# Side-chain substitutions in a minibinder against CHR90_13005

The target is the UPF0102 protein CHR90_13005 from Rhodospirillaceae.

Target sequence: MSTRQERGQTAYRRGRFGEGVAVLWLGLKGYRLLGRNLRTPFGEIDLLARRGRWLIAVEVKARGDMATARAAIHPSQRDRLLRALAWLVSRRPDFKDLQPRCDALLIAPGQWPRHVLNAFGDE

Starting binder sequence: SMSDESWEEFKEFIDELRDMWYDKLKEINPDVDEEEFKEFKKYFYEQLDKGPDDKELRKFVRELLGTEENFEEFLEFLEQ

Predicted complex (target, then binder):
């Protein structure tokens, strides 16, 4: 059983590798990565990417199992993520004609990544 | 820093994804070159921190799959 410090390092590396897996998965789907860990006045965006007219802010949820990763999609993040993405769009003229969306990418051992489109939408 | 057990757990997580990728690629292209996949594996680990060029990544997978038809089948899988 890991110590607290070892668990902290494992969580850090799982998070970092989770983002790497997410970037690779999105790249295979044809998304171009525009940024990682982008800071905004409304918080950080894990990944920013585009494919065609879609501009997506992606939250990476890497956990020990898929159920836990899905549970990490919390509705309370919606307003923050939407405001953060809107702020980025307002500052970049090259984003003005793109369709913004906030997605999640779920990563767990033994399962294919799950790209949940519009994961932070209503209903 | 991370202990050997914690690093091994981390490595096993990534290795499981790699094995699933190989199995999926081989399902689509039974003739996938195992040595070429080992090169893809090295590329995969090298790019985890910085993210690959999407065109370079897709080119690599296209080569592993051998035909455009196989690549299109793989893309359909990704969009599920």
């Amino acid at each position: 059983m890991s110590t607290r410090q070892e668990r902290g390092q494992t969580a850090y590396r799982r998070g970092r590798f989770g983002e790497g897996v997410a970037v690779l998965w999105l790249g295979l789907k044809g998304y171009r990565l525009l940024g990682r860990n982008l800071r905004t006045p409304f918080g950080e965006i894990d990944l920013l990417a585009r494919r065609g007219r879609w501009l997506i802010a992606v939250e990476v949820k890497a956990r020990g199992d898929m159920a836990t990763a899905r549970a990490a999609i919390h509705p309370s993040q919606r307003d923050r993520l939407l405001r953060a993405l809107a702020w980025l769009v307002s500052r970049r003229p090259d984003f003005k004609d793109l369709q913004p969306r906030c997605d999640a990418l779920l990563i767990a051992p033994g399962q294919w990544p799950r790209h949940v489109l519009n994961a932070f939408g209503d209903e | 820093s991370m202990s050997d057990e914690s690093w091994e757990e981390f490595k096993e997580f990534i290795d499981e994804l790699r094995d699933m990728w190989y199995d999926k690629l081989k399902e689509i292209n039974p003739d996938v070159d195992e040595e070429e996949f080992k090169e893809f594996k090295k590329y995969f680990y090298e790019q985890l921190d910085k993210g690959p060029d999407d065109k370079e990544l897709r080119k690599f997978v296209r080569e592993l799959l051998g035909t455009e038809e196989n690549f299109e089948e793989f893309l359909e899988f990704l969009e599920q």

All structures and binding effects described here are computational predictions, not measurements.

## Step 1: M20S

Binder M20, in helix 1, lies against the target loop G110, Q111 and W112. Its substitution by serine is flagged as a possible affinity loss. The variant cannot be placed reliably on the target, but serine is probably too short and polar to cover this loop. The starting design remains the running best.

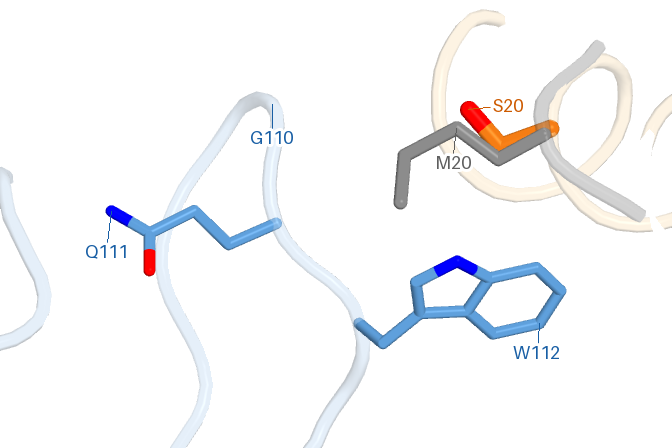
M20S beside target G110, Q111 and W112, with the old side chain gray, the new one orange and target residues blue. Only one of the repeated predictions is pictured each time, with dashes for its possible hydrogen bonds; only those that persist from model to model count as bonds in the text.

## Step 2: L57Y and R58K

In helix 3, L57 touches target L24, G27 and L28, while R58 meets target G30 and L28 and hydrogen-bonds to the latter's backbone. Predicted affinity following L57Y and R58K turns out far lower, and both are dropped. No dependable binding geometry emerges. Tyrosine may crowd the site, or lysine may miss the hydrogen bond.

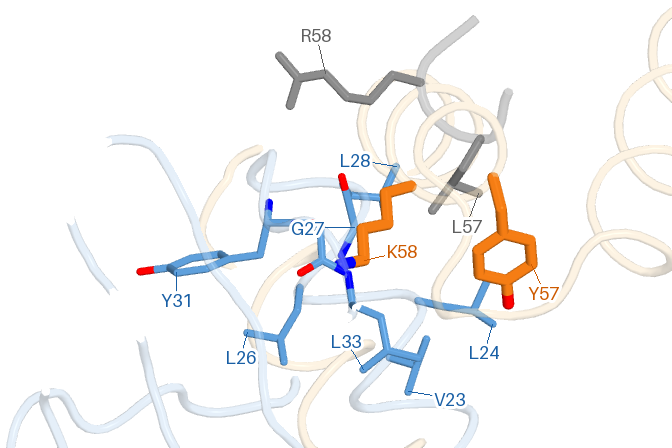
L57Y and R58K, overlaid on the earlier pose near target L24, G27, L28 and their neighbors.

## Step 3: D49E

D49, in helix 2, hydrogen-bonds through its backbone to target R36. As a result of D49E, modelled affinity is neither appreciably gained nor lost. Glutamate lacks that bond and only grazes target F17, and binder L57 leaves target G27, suggesting that these contacts matter little here. Aspartate stays.

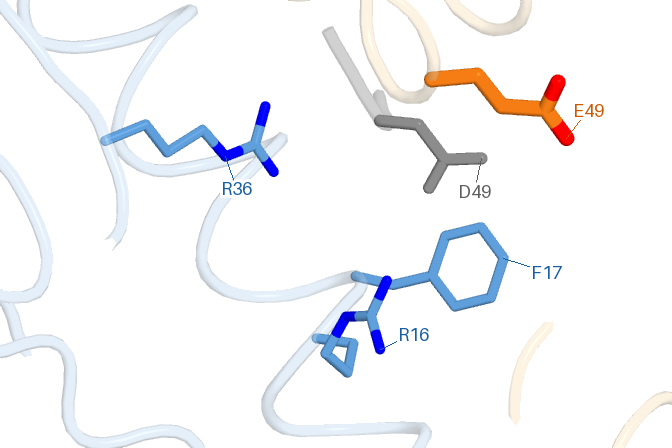
D49E with target R16, F17 and R36.

## Step 4: M20Y

Tyrosine replaces the methionine that covers target G110, Q111 and W112. Introduced into the binder, M20Y severely compromises predicted affinity and is set aside. The new contacts are uncertain, though a rigid ring may fit the loop less readily than a flexible chain.

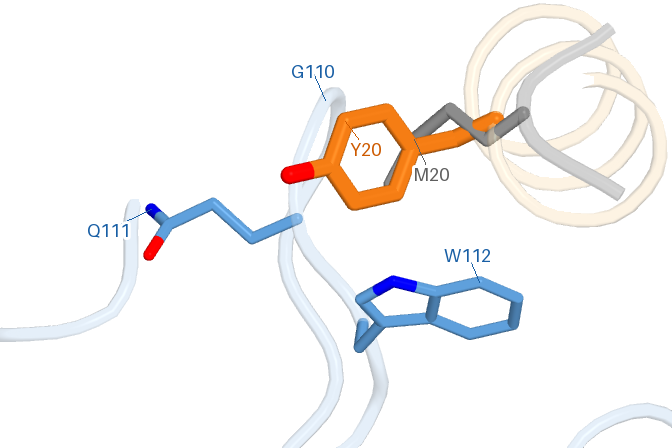
M20Y with target G110, Q111 and W112.

## Step 5: M20R and D54W

The same methionine becomes arginine, and D54, which skims target G27, G30, Y31 and R32 from helix 3, becomes tryptophan. The prediction flags a possible affinity loss, leaving the running best unchanged. Without a reliable complex, the cost could lie in charge at position 20, bulk at 54, or both.

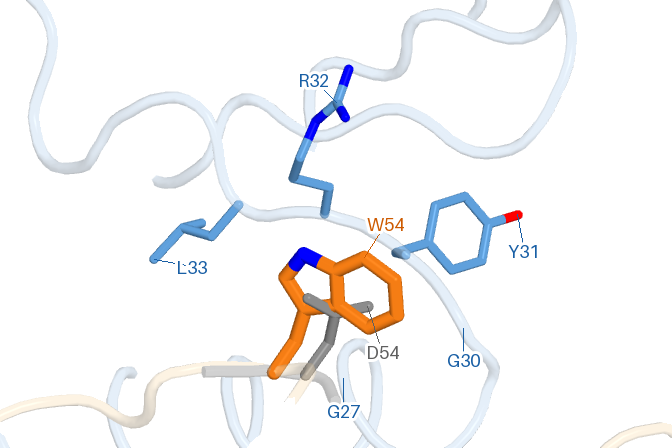
D54W with target G27, G30, Y31, R32 and L33.

## Step 6: E5F and W7E

E5, in the loop before helix 1, has no lasting target contact, whereas W7, within the helix, rests on target R13 and F17. Computed affinity following E5F and W7E turns out far higher, making this the running best.

Binder F5 reaches target R63, G64 and P109, while E7 merely brushes target R14. In helix 2, F44 gains target F17 and G20, and Y45 gains target F17. The new ring plausibly supplies an extra anchor, although removing tryptophan may also let the binder settle differently.

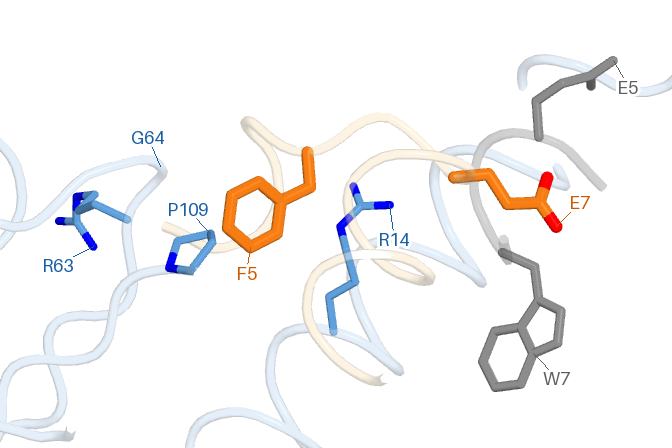
E5F and W7E near target R14, R63, G64 and P109, with the earlier binder overlaid on the new pose.

## Step 7: M20Y and L48F

M20 still covers target G110 to W112, and L48, in helix 2, touches target F17 and bonds through its backbone to target R36. With M20Y and L48F, affinity is predicted to fall, so neither is kept.

Y20 hydrogen-bonds to the target G110 backbone but gives up Q111. F48 keeps its backbone bond and shifts to target G20, while binder F44 and Y45 also leave target F17. The lost packing may outweigh the added bond.

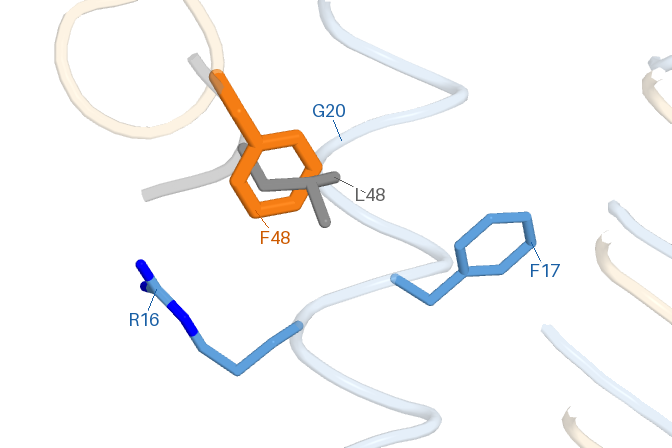
L48F with target R16, F17 and G20.

## Step 8: M20V and D49W

Valine replaces M20 on the target loop, and tryptophan replaces D49, which now forms a salt bridge with target R16 and backbone hydrogen bonds to R16 and R36. Together they give a badly compromised predicted affinity and are discarded.

V20 misses target Q111. W49 lies against target R16 and F17 without the polar bonds, and helix 2 contacts rearrange. Both shorter reach and lost charge pairing could contribute.

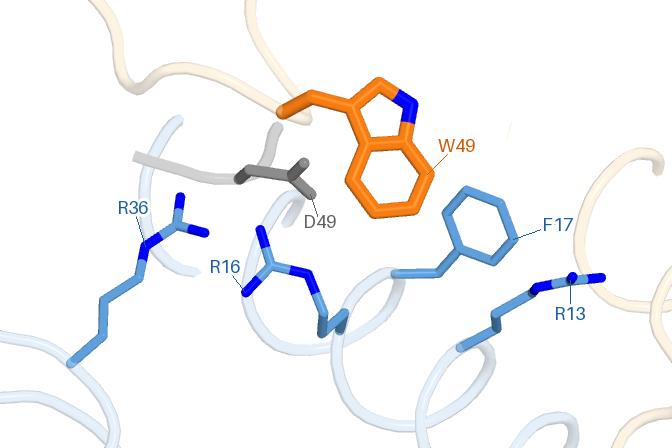
D49W with target R13, R16, F17 and R36.

## Step 9: E7D and F77G

E7 lightly touches target R14, and F77, in helix 4, sits against target W25 and W112. E7D with F77G is flagged as a possible large affinity loss and is not carried forward. The variant's placement is uncertain. Glycine removes an aromatic contact and tends to destabilize helices, a plausible cause, though E7D may share responsibility.

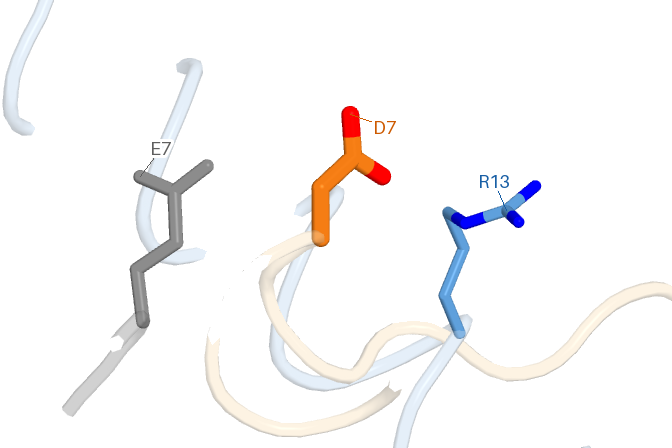
E7D, overlaid on the earlier pose near target R13.

## Step 10: F10N and D54S

F10, in helix 1, contacts target R14 and F17, and D54 now rests on target G27, Y31 and R32. Predicted affinity following F10N and D54S turns out higher, and both join the running best.

N10 retains target F17, while S54 hydrogen-bonds to the target G27 backbone. Binder L17 also gains target W112, although F44 and Y45 lose target F17. A small hydroxyl may suit the exposed backbone, but its contribution cannot be separated from that of F10N.

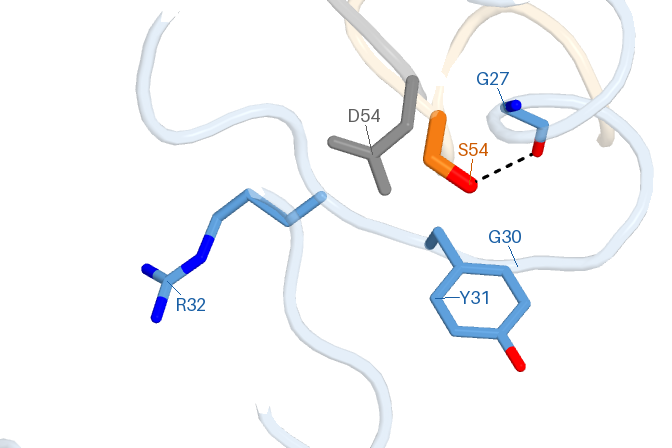
D54S with target G27, G30, Y31 and R32.

## Step 11: R18F

R18, in helix 1, makes no persistent contact with the target. As a result of R18F, modelled affinity is gained, and the substitution is kept. Binder F18 and F40 both now meet target L24, and R58 adds a hydrogen bond to the target K29 backbone. The gain probably reflects fuller burial of the target leucine.

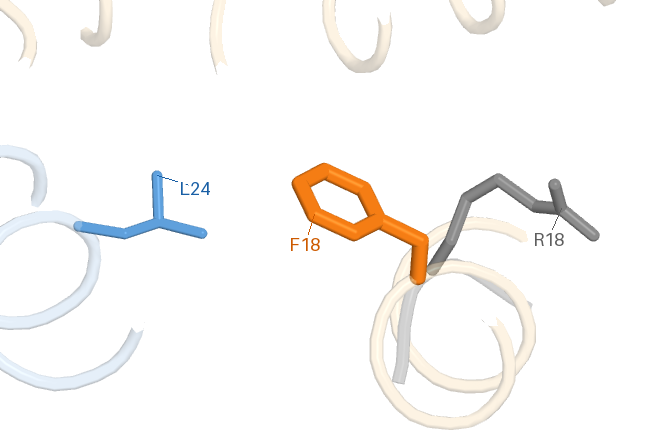
R18F with target L24.

## Step 12: K50I

K50, in helix 2, only just reaches target L33 and R36. Introduced into the binder, K50I sharply reduces computed affinity, so lysine stays. Isoleucine finds no stable partner, and the binder adopts a different pose. The lysine's sparse contacts do not explain so large an effect.

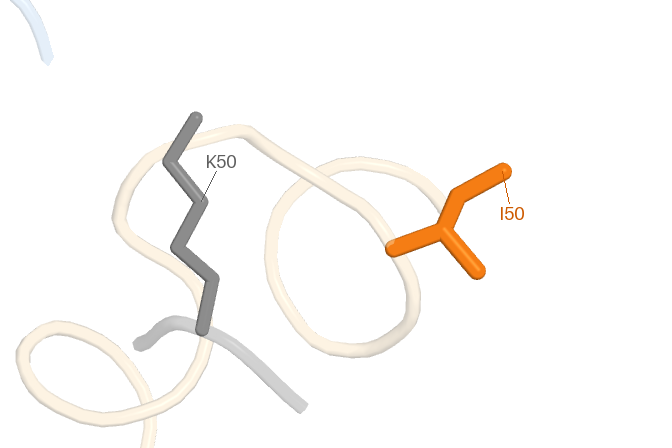
K50I, with the earlier binder overlaid on the new pose.

## Step 13: W21I

W21, in helix 1, spans target L24, W25, L28 and W112. W21I is flagged as a possible affinity gain and enters the running best.

Isoleucine keeps only target L24 and W112, and binder F40 and L57 lose contacts with the target leucines. However, E7 gains target G15 and a hydrogen bond to the target F17 backbone, and N10 reaches target G18. The smaller side chain may let the start of helix 1 sit closer.

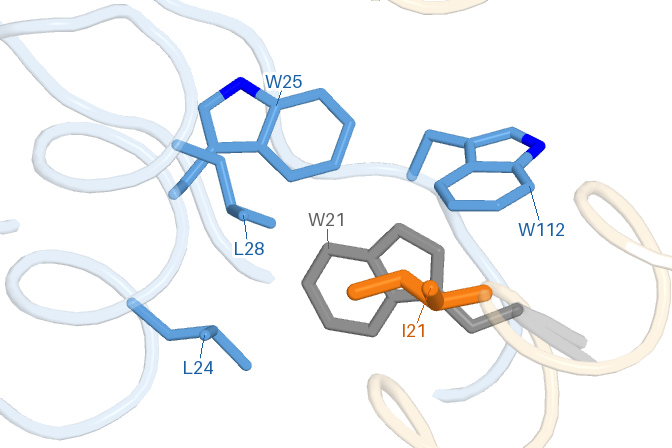
W21I with target L24, W25, L28 and W112.

## Step 14: F13L and S54K

F13, in helix 1, covers target I107, A108 and P109, while S54 bonds to the target G27 backbone. Predicted affinity following F13L and S54K turns out essentially unchanged, and the running best stands.

L13 retains only target P109. K54 trades the hydrogen bond for packing along target G27, G30, Y31 and R32, and binder M2 picks up target A11 to R13. Gains and losses may cancel.

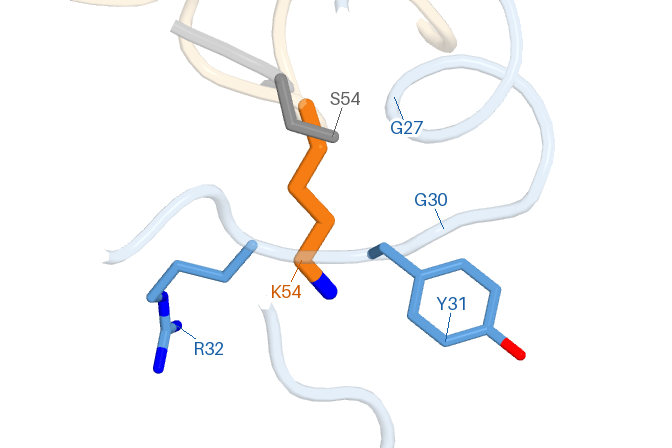
S54K with target G27, G30, Y31 and R32.

## Step 15: L17F and F40D

L17, in helix 1, nestles among target V21, L24, W25, W112 and P113, while F40, in helix 2, grazes target L24 and L28. As a result of L17F and F40D, affinity is expected to drop, and neither is retained.

The new phenylalanine keeps the leucine's partners, but D40 has no steady contact, and binder E7 loses target G15 and its bond to target F17. The ring may displace helix 1, or aspartate may be poorly tolerated near nonpolar surfaces.

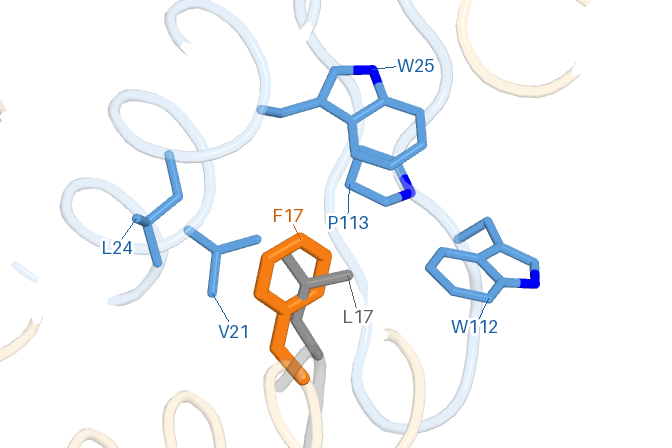
L17F with target V21, L24, W25, W112 and P113.

## Step 16: N10L

Binder N10 lies against target F17 and G18. Introducing N10L roughly conserves predicted affinity, and asparagine stays. Leucine touches the same residues, suggesting that a side chain of this size serves whether or not it is polar.

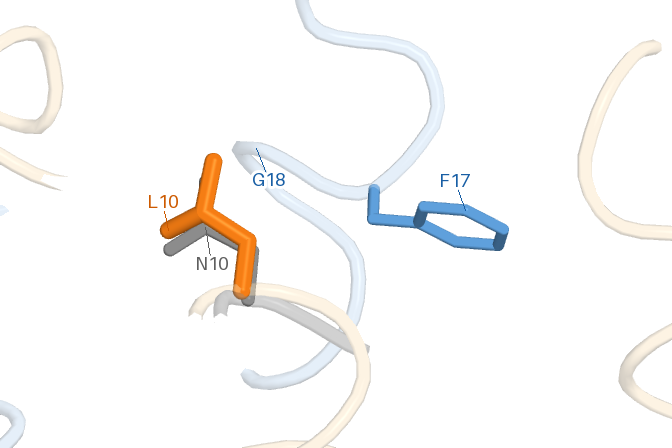
N10L with target F17 and G18.

## Step 17: F77M

In the running best, F77 contacts target W112. The prediction marks F77M as possibly neutral for affinity, and it is not adopted. Methionine reaches both target W25 and W112, while binder I21 loses target L24. A sizeable nonpolar chain apparently can stand in for the ring.

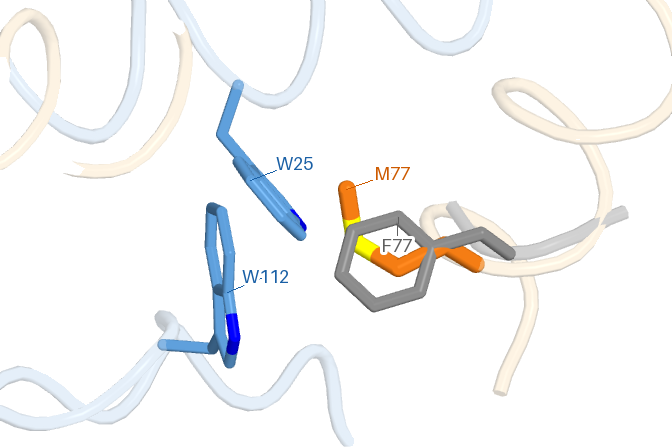
F77M with target W25 and W112.

## Step 18: M20V and F74I

M20 spans target G110 to W112, and F74, in helix 4, makes marginal contact with target L28. Computed affinity following M20V and F74I turns out lower, so both are dropped.

V20 holds only target W112, I74 has no steady partner, and binder E7 disengages from target G15 and F17. Valine again seems too short for the loop, although it is never tested alone.

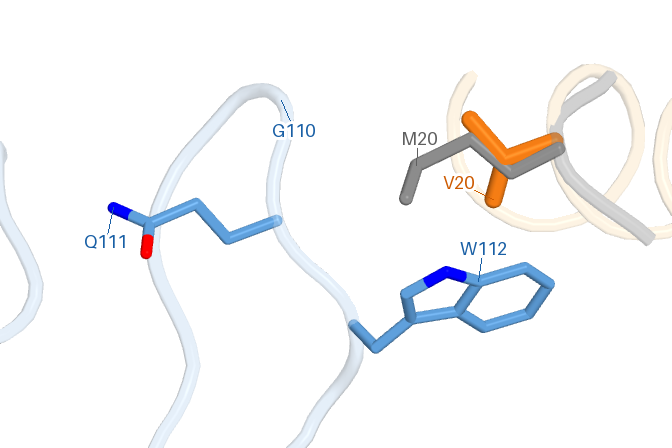
M20V with target G110, Q111 and W112.

## The resulting design

The overall best is the design from step 13, carrying E5F, W7E, F10N, R18F, W21I and D54S. Its interface is modelled with confidence, and its predicted binding is far better than that of the start.

Final binder sequence: SMSDFSEEENKEFIDELFDMIYDKLKEINPDVDEEEFKEFKKYFYEQLDKGPDSKELRKFVRELLGTEENFEEFLEFLEQ

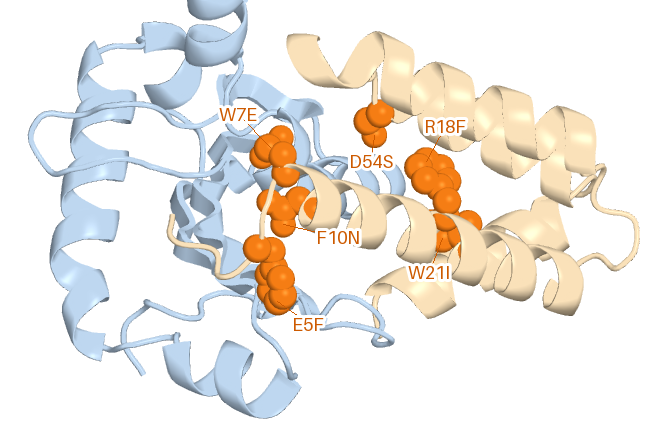
The whole complex, with the target pale blue, the binder pale orange and side chains that differ from the start as orange spheres.

## What this target wants from a binder

The predictions favor nonpolar coverage of the target helix from F17 to L28 and of the target segment from I107 to P113. Binder helix 1 supplies much of it through F13, I14, L17, F18, M20 and I21, supported by F44, L48, F77 and L78. Fit appears to count for more than bulk: isoleucine outranks tryptophan at binder position 21, methionine outranks both serine and tyrosine at 20, and methionine or phenylalanine serves at 77. Phenylalanine is favored at 18, facing target L24, and at 5 when paired with glutamate at 7.

Around this core, the preferred design places polar groups against target backbone and complementary charges. Binder E7, E16, S54 and R58 hydrogen-bond to the target main chain, D49 pairs with target R16, and E79 pairs with target K29 and R51. Binder position 10 accepts asparagine or leucine.

The predictions argue against replacing M20 with any residue tried, and against K50I despite that lysine's slight contact. They also disfavor L57Y with R58K, E7D with F77G, L17F with F40D, and M20V with D49W, although these pairs do not reveal which substitution carries the cost.